Scientist: An aspartate stands out in a loop of our target, an HTH arsR-type domain-containing protein from bacteria. The binder is a nanobody.

Target sequence: MATMSDKAQHPHPIDAERVAHAKARVPSAEDAGRLTSLLSMMADPVRLRLIYALDVSEELCVGDLAIALEVSEDSVSYALKLLRSAGLVVTRKQGRVVFNRLAEDFPEPLRDHCLRQLVAITRR

Starting nanobody: QVQLVESGGALVQPGGSLRLSCAASGFESDSVSVRWYRQAPGKEREWVAGMNLLLGFTSYEDSVKGRFTISRDDARNTVYLQMNSLKPEDTAVYYCNVNQDVEYWGQGTQVTVSS

Modelled complex:
């Protein structure tokens, strides 16, 4: 049973003013690609919780992160490797201890809006 | 051997402009972030601006946002800090930094904003 008549043609744009408004403000495809790459670094429960821990506690070593997140040190190390490779986490050595912290150029809108505000929405 | 060399620091009047350079050598490919810091006399070193080359974003400390712009010239393996509308409070030694697995600093370049 075909319903091709339900997809009747009509002229476009239907609302030229709204189309122009959106076109002027939508990020480019290239910028959207960069943004989605950045968001994908946060789209993992371990990585997200790790970033949050570093945001609230400033810096932590692998062992203390594992305690704080209640996950294995291997899980923390793997997540940190991904975040460091992306330039979102940096290290500071103090003697033999390596502390991890959010890079100072970590995007502030992500800290304010995605971590602090959106996580608060999902809490029970 | 990784080396970072800053240049372009000078004495400039308030409201003036200056462009700093950070020339990098000895890097393996894949340096993902370059950051500018500054240290004023008697103060702690503070972050100013950063460029993430992998994810394609730039970030600025609030007091410089809108006045400073970080950019890159891949052909010269050089990162720039364009500083406009300079204020006396911008007086400092400016350093570039790379920190991924190992942290590297340049020697710094002096910027003085004075009448």
């Amino acid at each position: 049973m075909a319903t091709m008549s339900d997809k009747a043609q009509h002229p476009h744009p239907i609302d030229a003013e709204r189309v122009a408004h959106a076109k002027a403000r939508v990020p480019s495809a290239e910028d959207a690609g960069r943004l989605t790459s950045l968001l994908s670094m946060m789209a993992d429960p371990v990585r997200l919780r790790l970033i949050y821990a570093l945001d609230v506690s400033e810096e932590l070593c692998v062992g203390d992160l594992a305690i704080a997140l209640e996950v294995s040190e291997d899980s923390v190390s793997y997540a940190l490797k991904l975040l460091r490779s992306a330039g979102l986490v940096v290290t500071r050595k103090q003697g033999r201890v390596v502390f991890n912290r959010l890079a100072e150029d970590f995007p502030e809108p992500l800290r304010d809006h995605c971590l602090r505000q959106l996580v608060a929405i999902t809490r029970r | 051997q990784v080396q970072l060399v800053e240049s372009g620091g000078a004495l400039v009047q308030p409201g003036g402009s200056l462009r700093l350079s950070c020339a990098a050598s000895g890097f393996e490919s894949d340096s993902v972030s370059v950051r500018w810091y500054r240290q004023a006399p008697g103060k702690e070193r503070e972050w100013v601006a950063g460029m993430n080359l992998l994810l394609g974003f730039t970030s600025y400390e609030d007091s410089v946002k809108g006045r400073f712009t970080i950019s890159r010239d891949d052909a010269r393996n050089t990162v720039y800090l364009q500083m406009n509308s300079l204020k006396p409070e911008d007086t400092a030694v400016y350093y570039c930094n790379v920190n991924q697995d190992v942290e590297y600093w340049g020697q710094g370049t002096q910027v003085t904003v004075s009448s």

How do they meet?

Colleague: That aspartate, Asp105, forms a salt bridge with binder Arg35, numbering sequentially along each chain rather than by an antibody scheme. The binder's CDR2 loop lies against target helices and loops, while CDR3 reaches a strand. All structures and outcomes here are computed predictions, untested by experiment.

Scientist: Call the best design so far the template. Should I prioritize binder Asn99 to Ser?

Colleague: No, predicted binding falls. In CDR3, Asn99 rests against target Val90 and hydrogen-bonds to the backbone of target Thr91. Serine keeps neither contact, probably because it is too short.

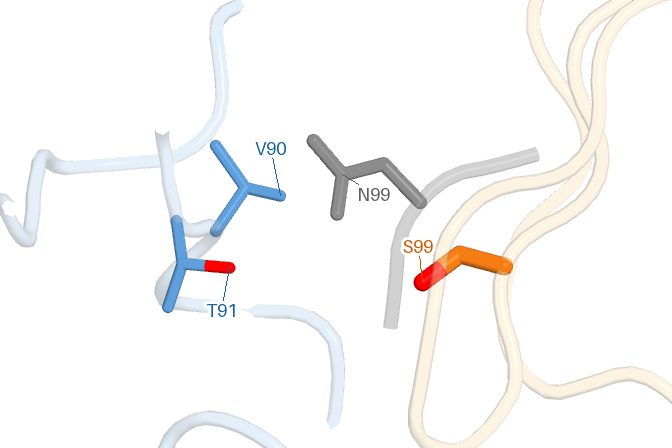
Binder Asn99 to Ser near target Val90 and Thr91, with the old side chain gray, the new one orange and target residues blue. Dashes in these pictures mark polar contacts in a single prediction; a bond that most other predictions lack is treated as absent in the text.

Scientist: Is binding gained or reduced with Val32 to Glu, in CDR1?

Colleague: Neither; it's predicted to stay about the same. Valine only grazes target Ser85, Ala86 and Gly87, so there may be little to lose. Glutamate finds no stable partner, and binder Tyr37 stops packing against target Glu104.

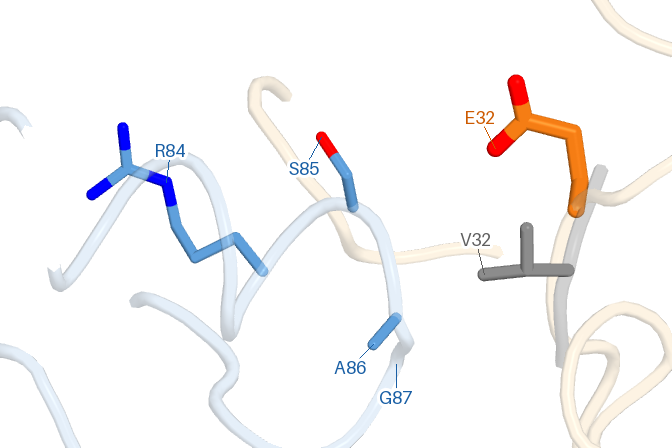
Binder Val32 to Glu beside target Arg84, Ser85, Ala86 and Gly87.

Scientist: What does Asn99 to His do to the strength of the complex?

Colleague: Nothing notable in the prediction. Histidine loses the hydrogen bond to target Thr91 but, unlike serine, stays against Val90, which suggests that bond is dispensable.

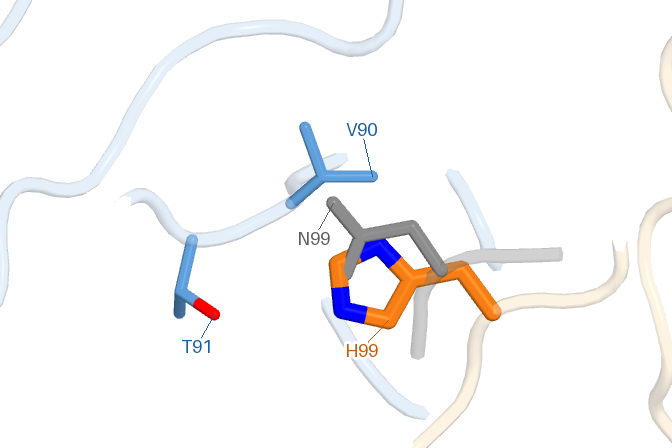
Binder Asn99 to His beside target Val90 and Thr91.

Scientist: What's the effect of Leu55 to Tyr on binding?

Colleague: Positive, as modelled. This CDR2 position keeps its contacts with target Ser37 and Leu38 and trades Leu88 for Ala86. A broad ring may cover that largely nonpolar helical surface better. This variant becomes the template.

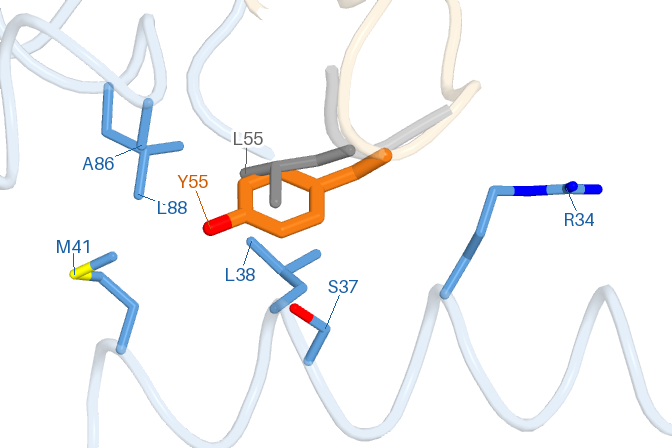
Binder Leu55 to Tyr with target Ser37, Leu38, Ala86 and Leu88.

Scientist: Characterise the outcome of Ser33 to Ala together with Gly50 to Ile.

Colleague: Severely impaired binding is predicted. Ser33 in CDR1 lightly touches target Gly87, and Gly50 in CDR2 brushes target Asp105. The variant cannot be placed confidently on the target, and this pair alone doesn't tell us which edit is responsible.

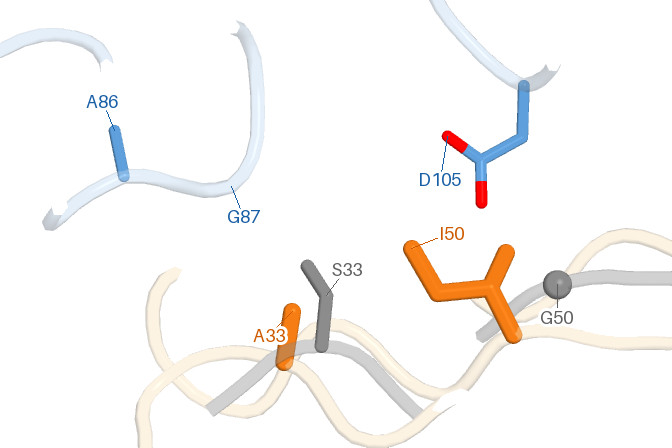
Binder Ser33 to Ala and Gly50 to Ile near target Ala86, Gly87 and Asp105.

Scientist: Should I prioritize Gly56 to Leu, in CDR2?

Colleague: No particular reason; expected binding is about the same. Leucine leans on target Arg34, which glycine scarcely reaches, but the added contact brings no evident benefit. The template keeps glycine.

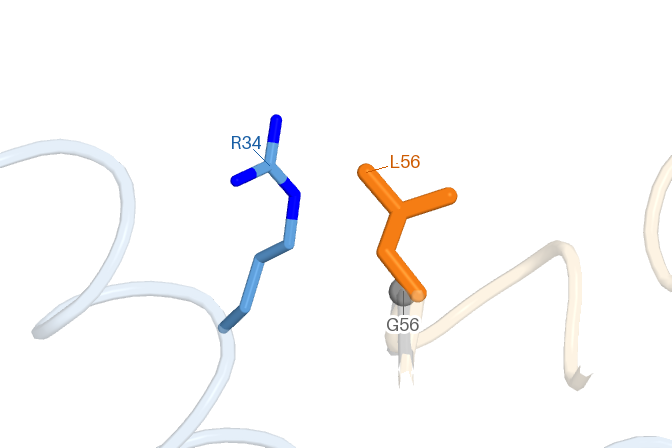
Binder Gly56 to Leu beside target Arg34.

Scientist: Is binding gained or reduced with Ser59 to Arg?

Colleague: Neither, by the prediction. This CDR2 serine touches target Asp105 and hydrogen-bonds to its backbone. Arginine bonds instead to the backbones of target Glu104 and Phe106, and lies against Asp105 and Pro107. It also approaches target Arg111, so repulsion may cancel the gains.

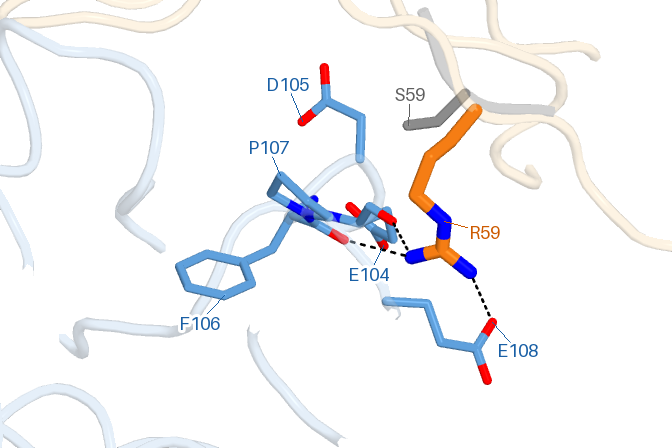
Binder Ser59 to Arg along target Glu104, Asp105, Phe106 and Pro107.

Scientist: What does Arg35 to Ser do to the complex?

Colleague: It weakens it greatly in the model. From CDR1, arginine lies against target Asp105, pairs with its charge and hydrogen-bonds to the backbone of target Gly87. Short, neutral serine loses all of that. Binder Val32 settles against target Ala86 and Gly87, apparently without making up the loss.

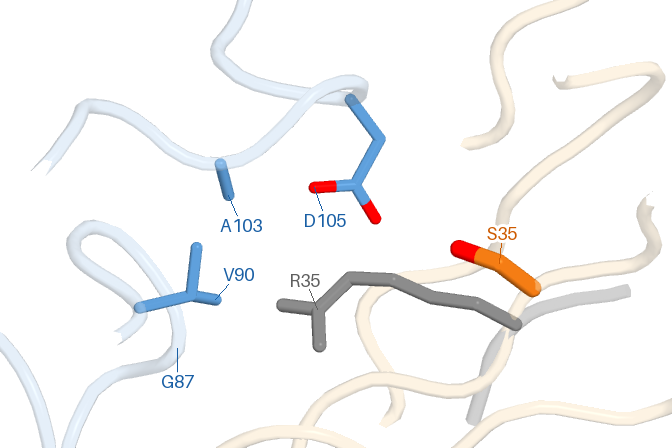
Binder Arg35 to Ser with target Gly87, Val90, Ala103 and Asp105.

Scientist: And the effect of Phe57 to Tyr?

Colleague: Positive for predicted binding, so the edit joins the template. Either ring at this CDR2 position sits on target Leu38 and Pro107, while binder Val32 gains contact with target Ala86. The contacts don't reveal what the added hydroxyl contributes.

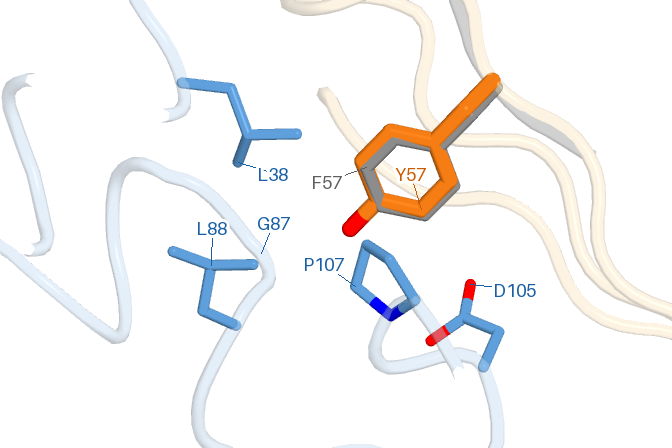
Binder Phe57 to Tyr near target Leu38, Leu88 and Pro107.

Scientist: How would you characterise Gly50 to Ile alone?

Colleague: Predicted binding is severely impaired. Glycine's faint contact with target Asp105 again gives way to a complex with no reliable arrangement, so this edit is damaging even without Ser33 to Ala. There is probably no room for a branched side chain.

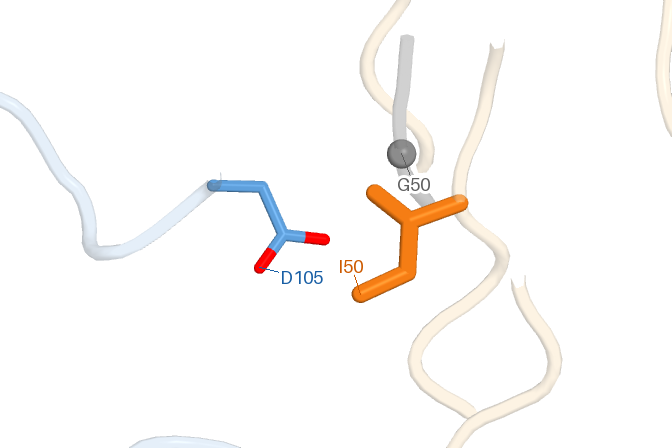
Binder Gly50 to Ile beside target Asp105.

Scientist: Should Asn99 to Glu be a priority?

Colleague: No, computed binding falls. Like histidine, glutamate keeps target Val90 and loses the bond to Thr91, so its negative charge may be the difference. Binder Tyr37 also loses its packing against target Glu104, though that loss is tolerated with Val32 to Glu.

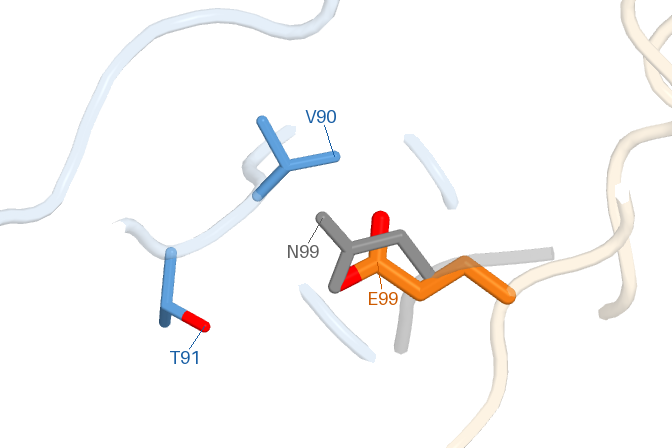
Binder Asn99 to Glu beside target Val90 and Thr91.

Scientist: Is binding gained or reduced with Tyr55 to Phe?

Colleague: Neither; the prediction hardly moves. Phenylalanine keeps target Ser37, Leu38 and Ala86 and adds Met41 and Leu88. The ring seems to matter more than the hydroxyl. Tyrosine stays in the template.

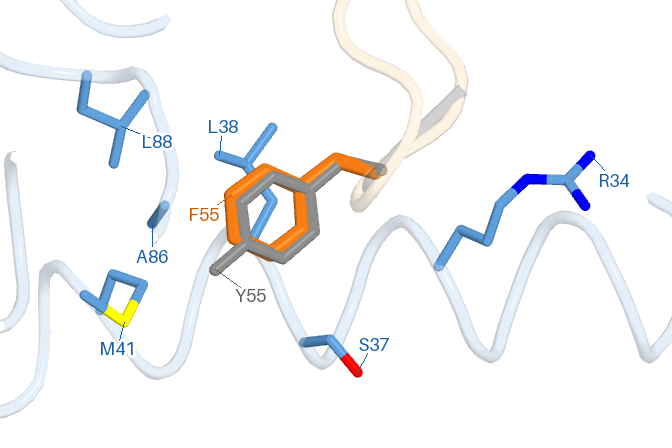
Binder Tyr55 to Phe with target Ser37, Leu38, Met41, Ala86 and Leu88.

Scientist: What do Leu54 to Val and Asn99 to Gln together do to the complex?

Colleague: They're predicted to strengthen it, and both enter the template. In CDR2, valine keeps leucine's contact with target Ala86. Glutamine, one carbon longer than asparagine, leaves target Val90 and Thr91 to hydrogen-bond with the backbones of Arg84 and Val89. Binder Glu103 now covers Val90, while binder Val32 and Ser59 lose target Ala86 and Asp105, respectively. The new bonds may help, but neither edit can be credited alone.

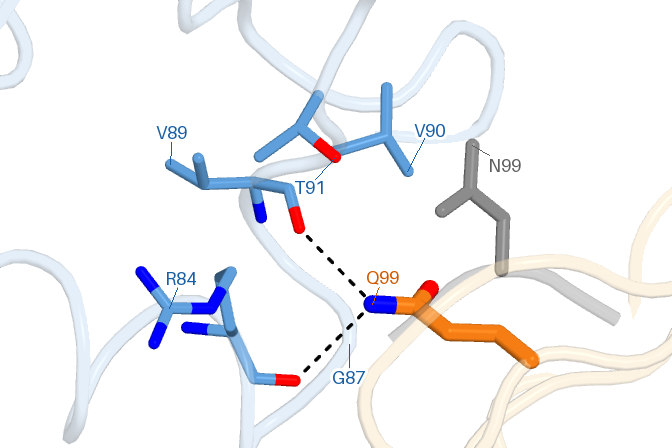
Binder Asn99 to Gln with target Arg84, Val89, Val90 and Thr91.

Scientist: How does Val32 to Tyr affect binding?

Colleague: Negatively, and the predicted drop is large. In this template valine nestles against target Ser85 and Gly87, whereas tyrosine makes no lasting contact. Binder Glu103 loses target Val90, although binder Ser59 regains target Asp105. The ring may be too bulky; the tolerated glutamate is smaller, though that comparison involves an earlier template.

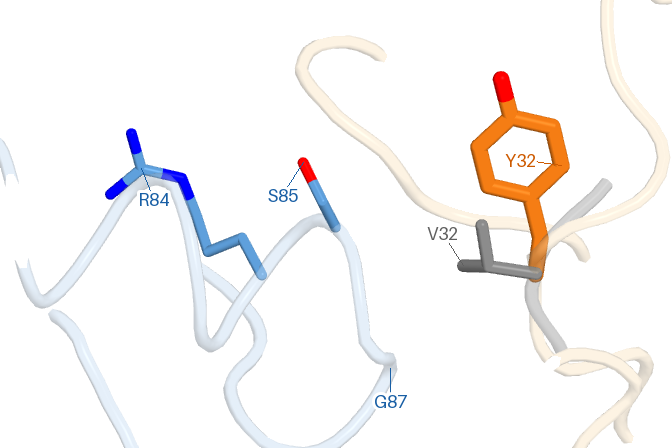
Binder Val32 to Tyr beside target Arg84, Ser85 and Gly87.

Scientist: Characterise the outcome of binder Glu103 to Leu.

Colleague: Essentially unchanged binding, as computed. Both side chains reach from CDR3 to target Val90, so that contact doesn't appear to need a charge.

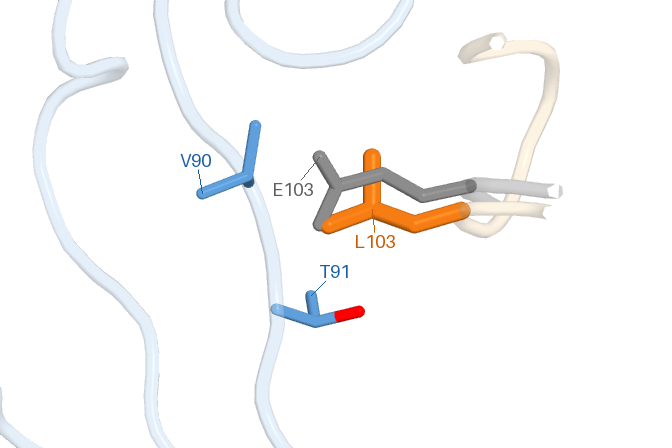
Binder Glu103 to Leu beside target Val90 and Thr91.

Scientist: Should I prioritize Tyr57 to Ile?

Colleague: No particular reason; predicted binding is similar. Isoleucine only skims target Leu38 and Pro107, where tyrosine sits closely, but binder Tyr55 picks up target Leu88, perhaps compensating. The template keeps Tyr57.

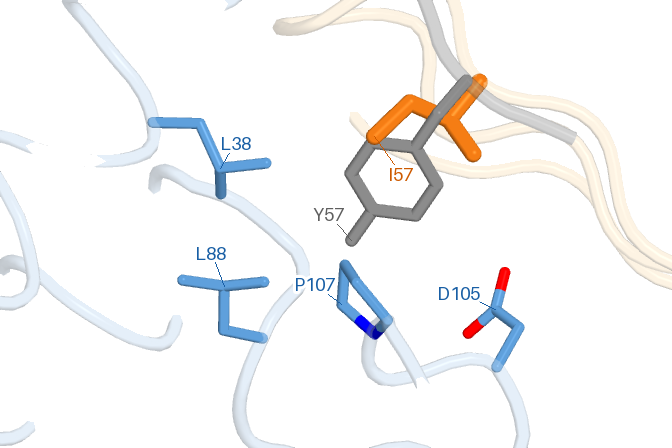
Binder Tyr57 to Ile near target Leu38, Leu88 and Pro107.

Scientist: Which design is best overall?

Colleague: The one carrying Leu54 to Val, Leu55 to Tyr, Phe57 to Tyr and Asn99 to Gln. It is predicted to bind far better than the start, with a confidently modelled interface.

Its sequence: QVQLVESGGALVQPGGSLRLSCAASGFESDSVSVRWYRQAPGKEREWVAGMNLVYGYTSYEDSVKGRFTISRDDARNTVYLQMNSLKPEDTAVYYCNVQQDVEYWGQGTQVTVSS

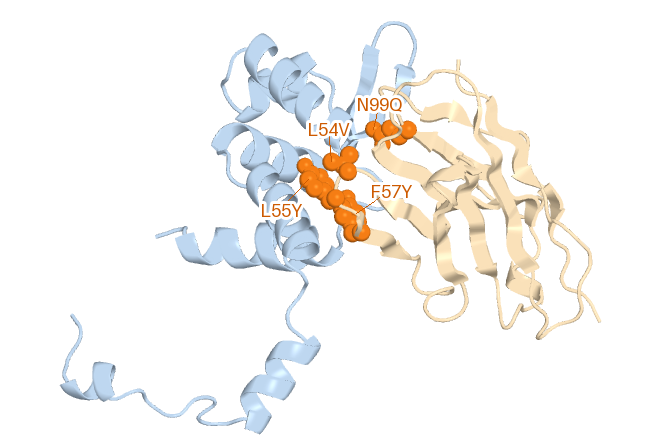
The whole final complex, with the target pale blue, the binder pale orange and side chains that differ from the start as orange spheres.

Scientist: So what does this target want from a binder?

Colleague: The predictions favor keeping binder Arg35 to engage target Asp105 and Gly87. Framework Tyr37 and Trp47 meet the same acidic loop, binder Asn52 bonds to the backbone of target Ala86, and binder Asp101 pairs with target Arg84, though no variant tests those four.

On the binder, they also favor an aromatic ring at 55 against the helices, tyrosine or isoleucine at 57, and valine at 54 combined with a backbone-bonding glutamine at 99. Extra contacts at 56 or 59 bring no clear gain. They favor leaving Gly50 and Val32 small, and avoiding isoleucine at 50, tyrosine at 32, serine at 35, and serine or glutamate at 99.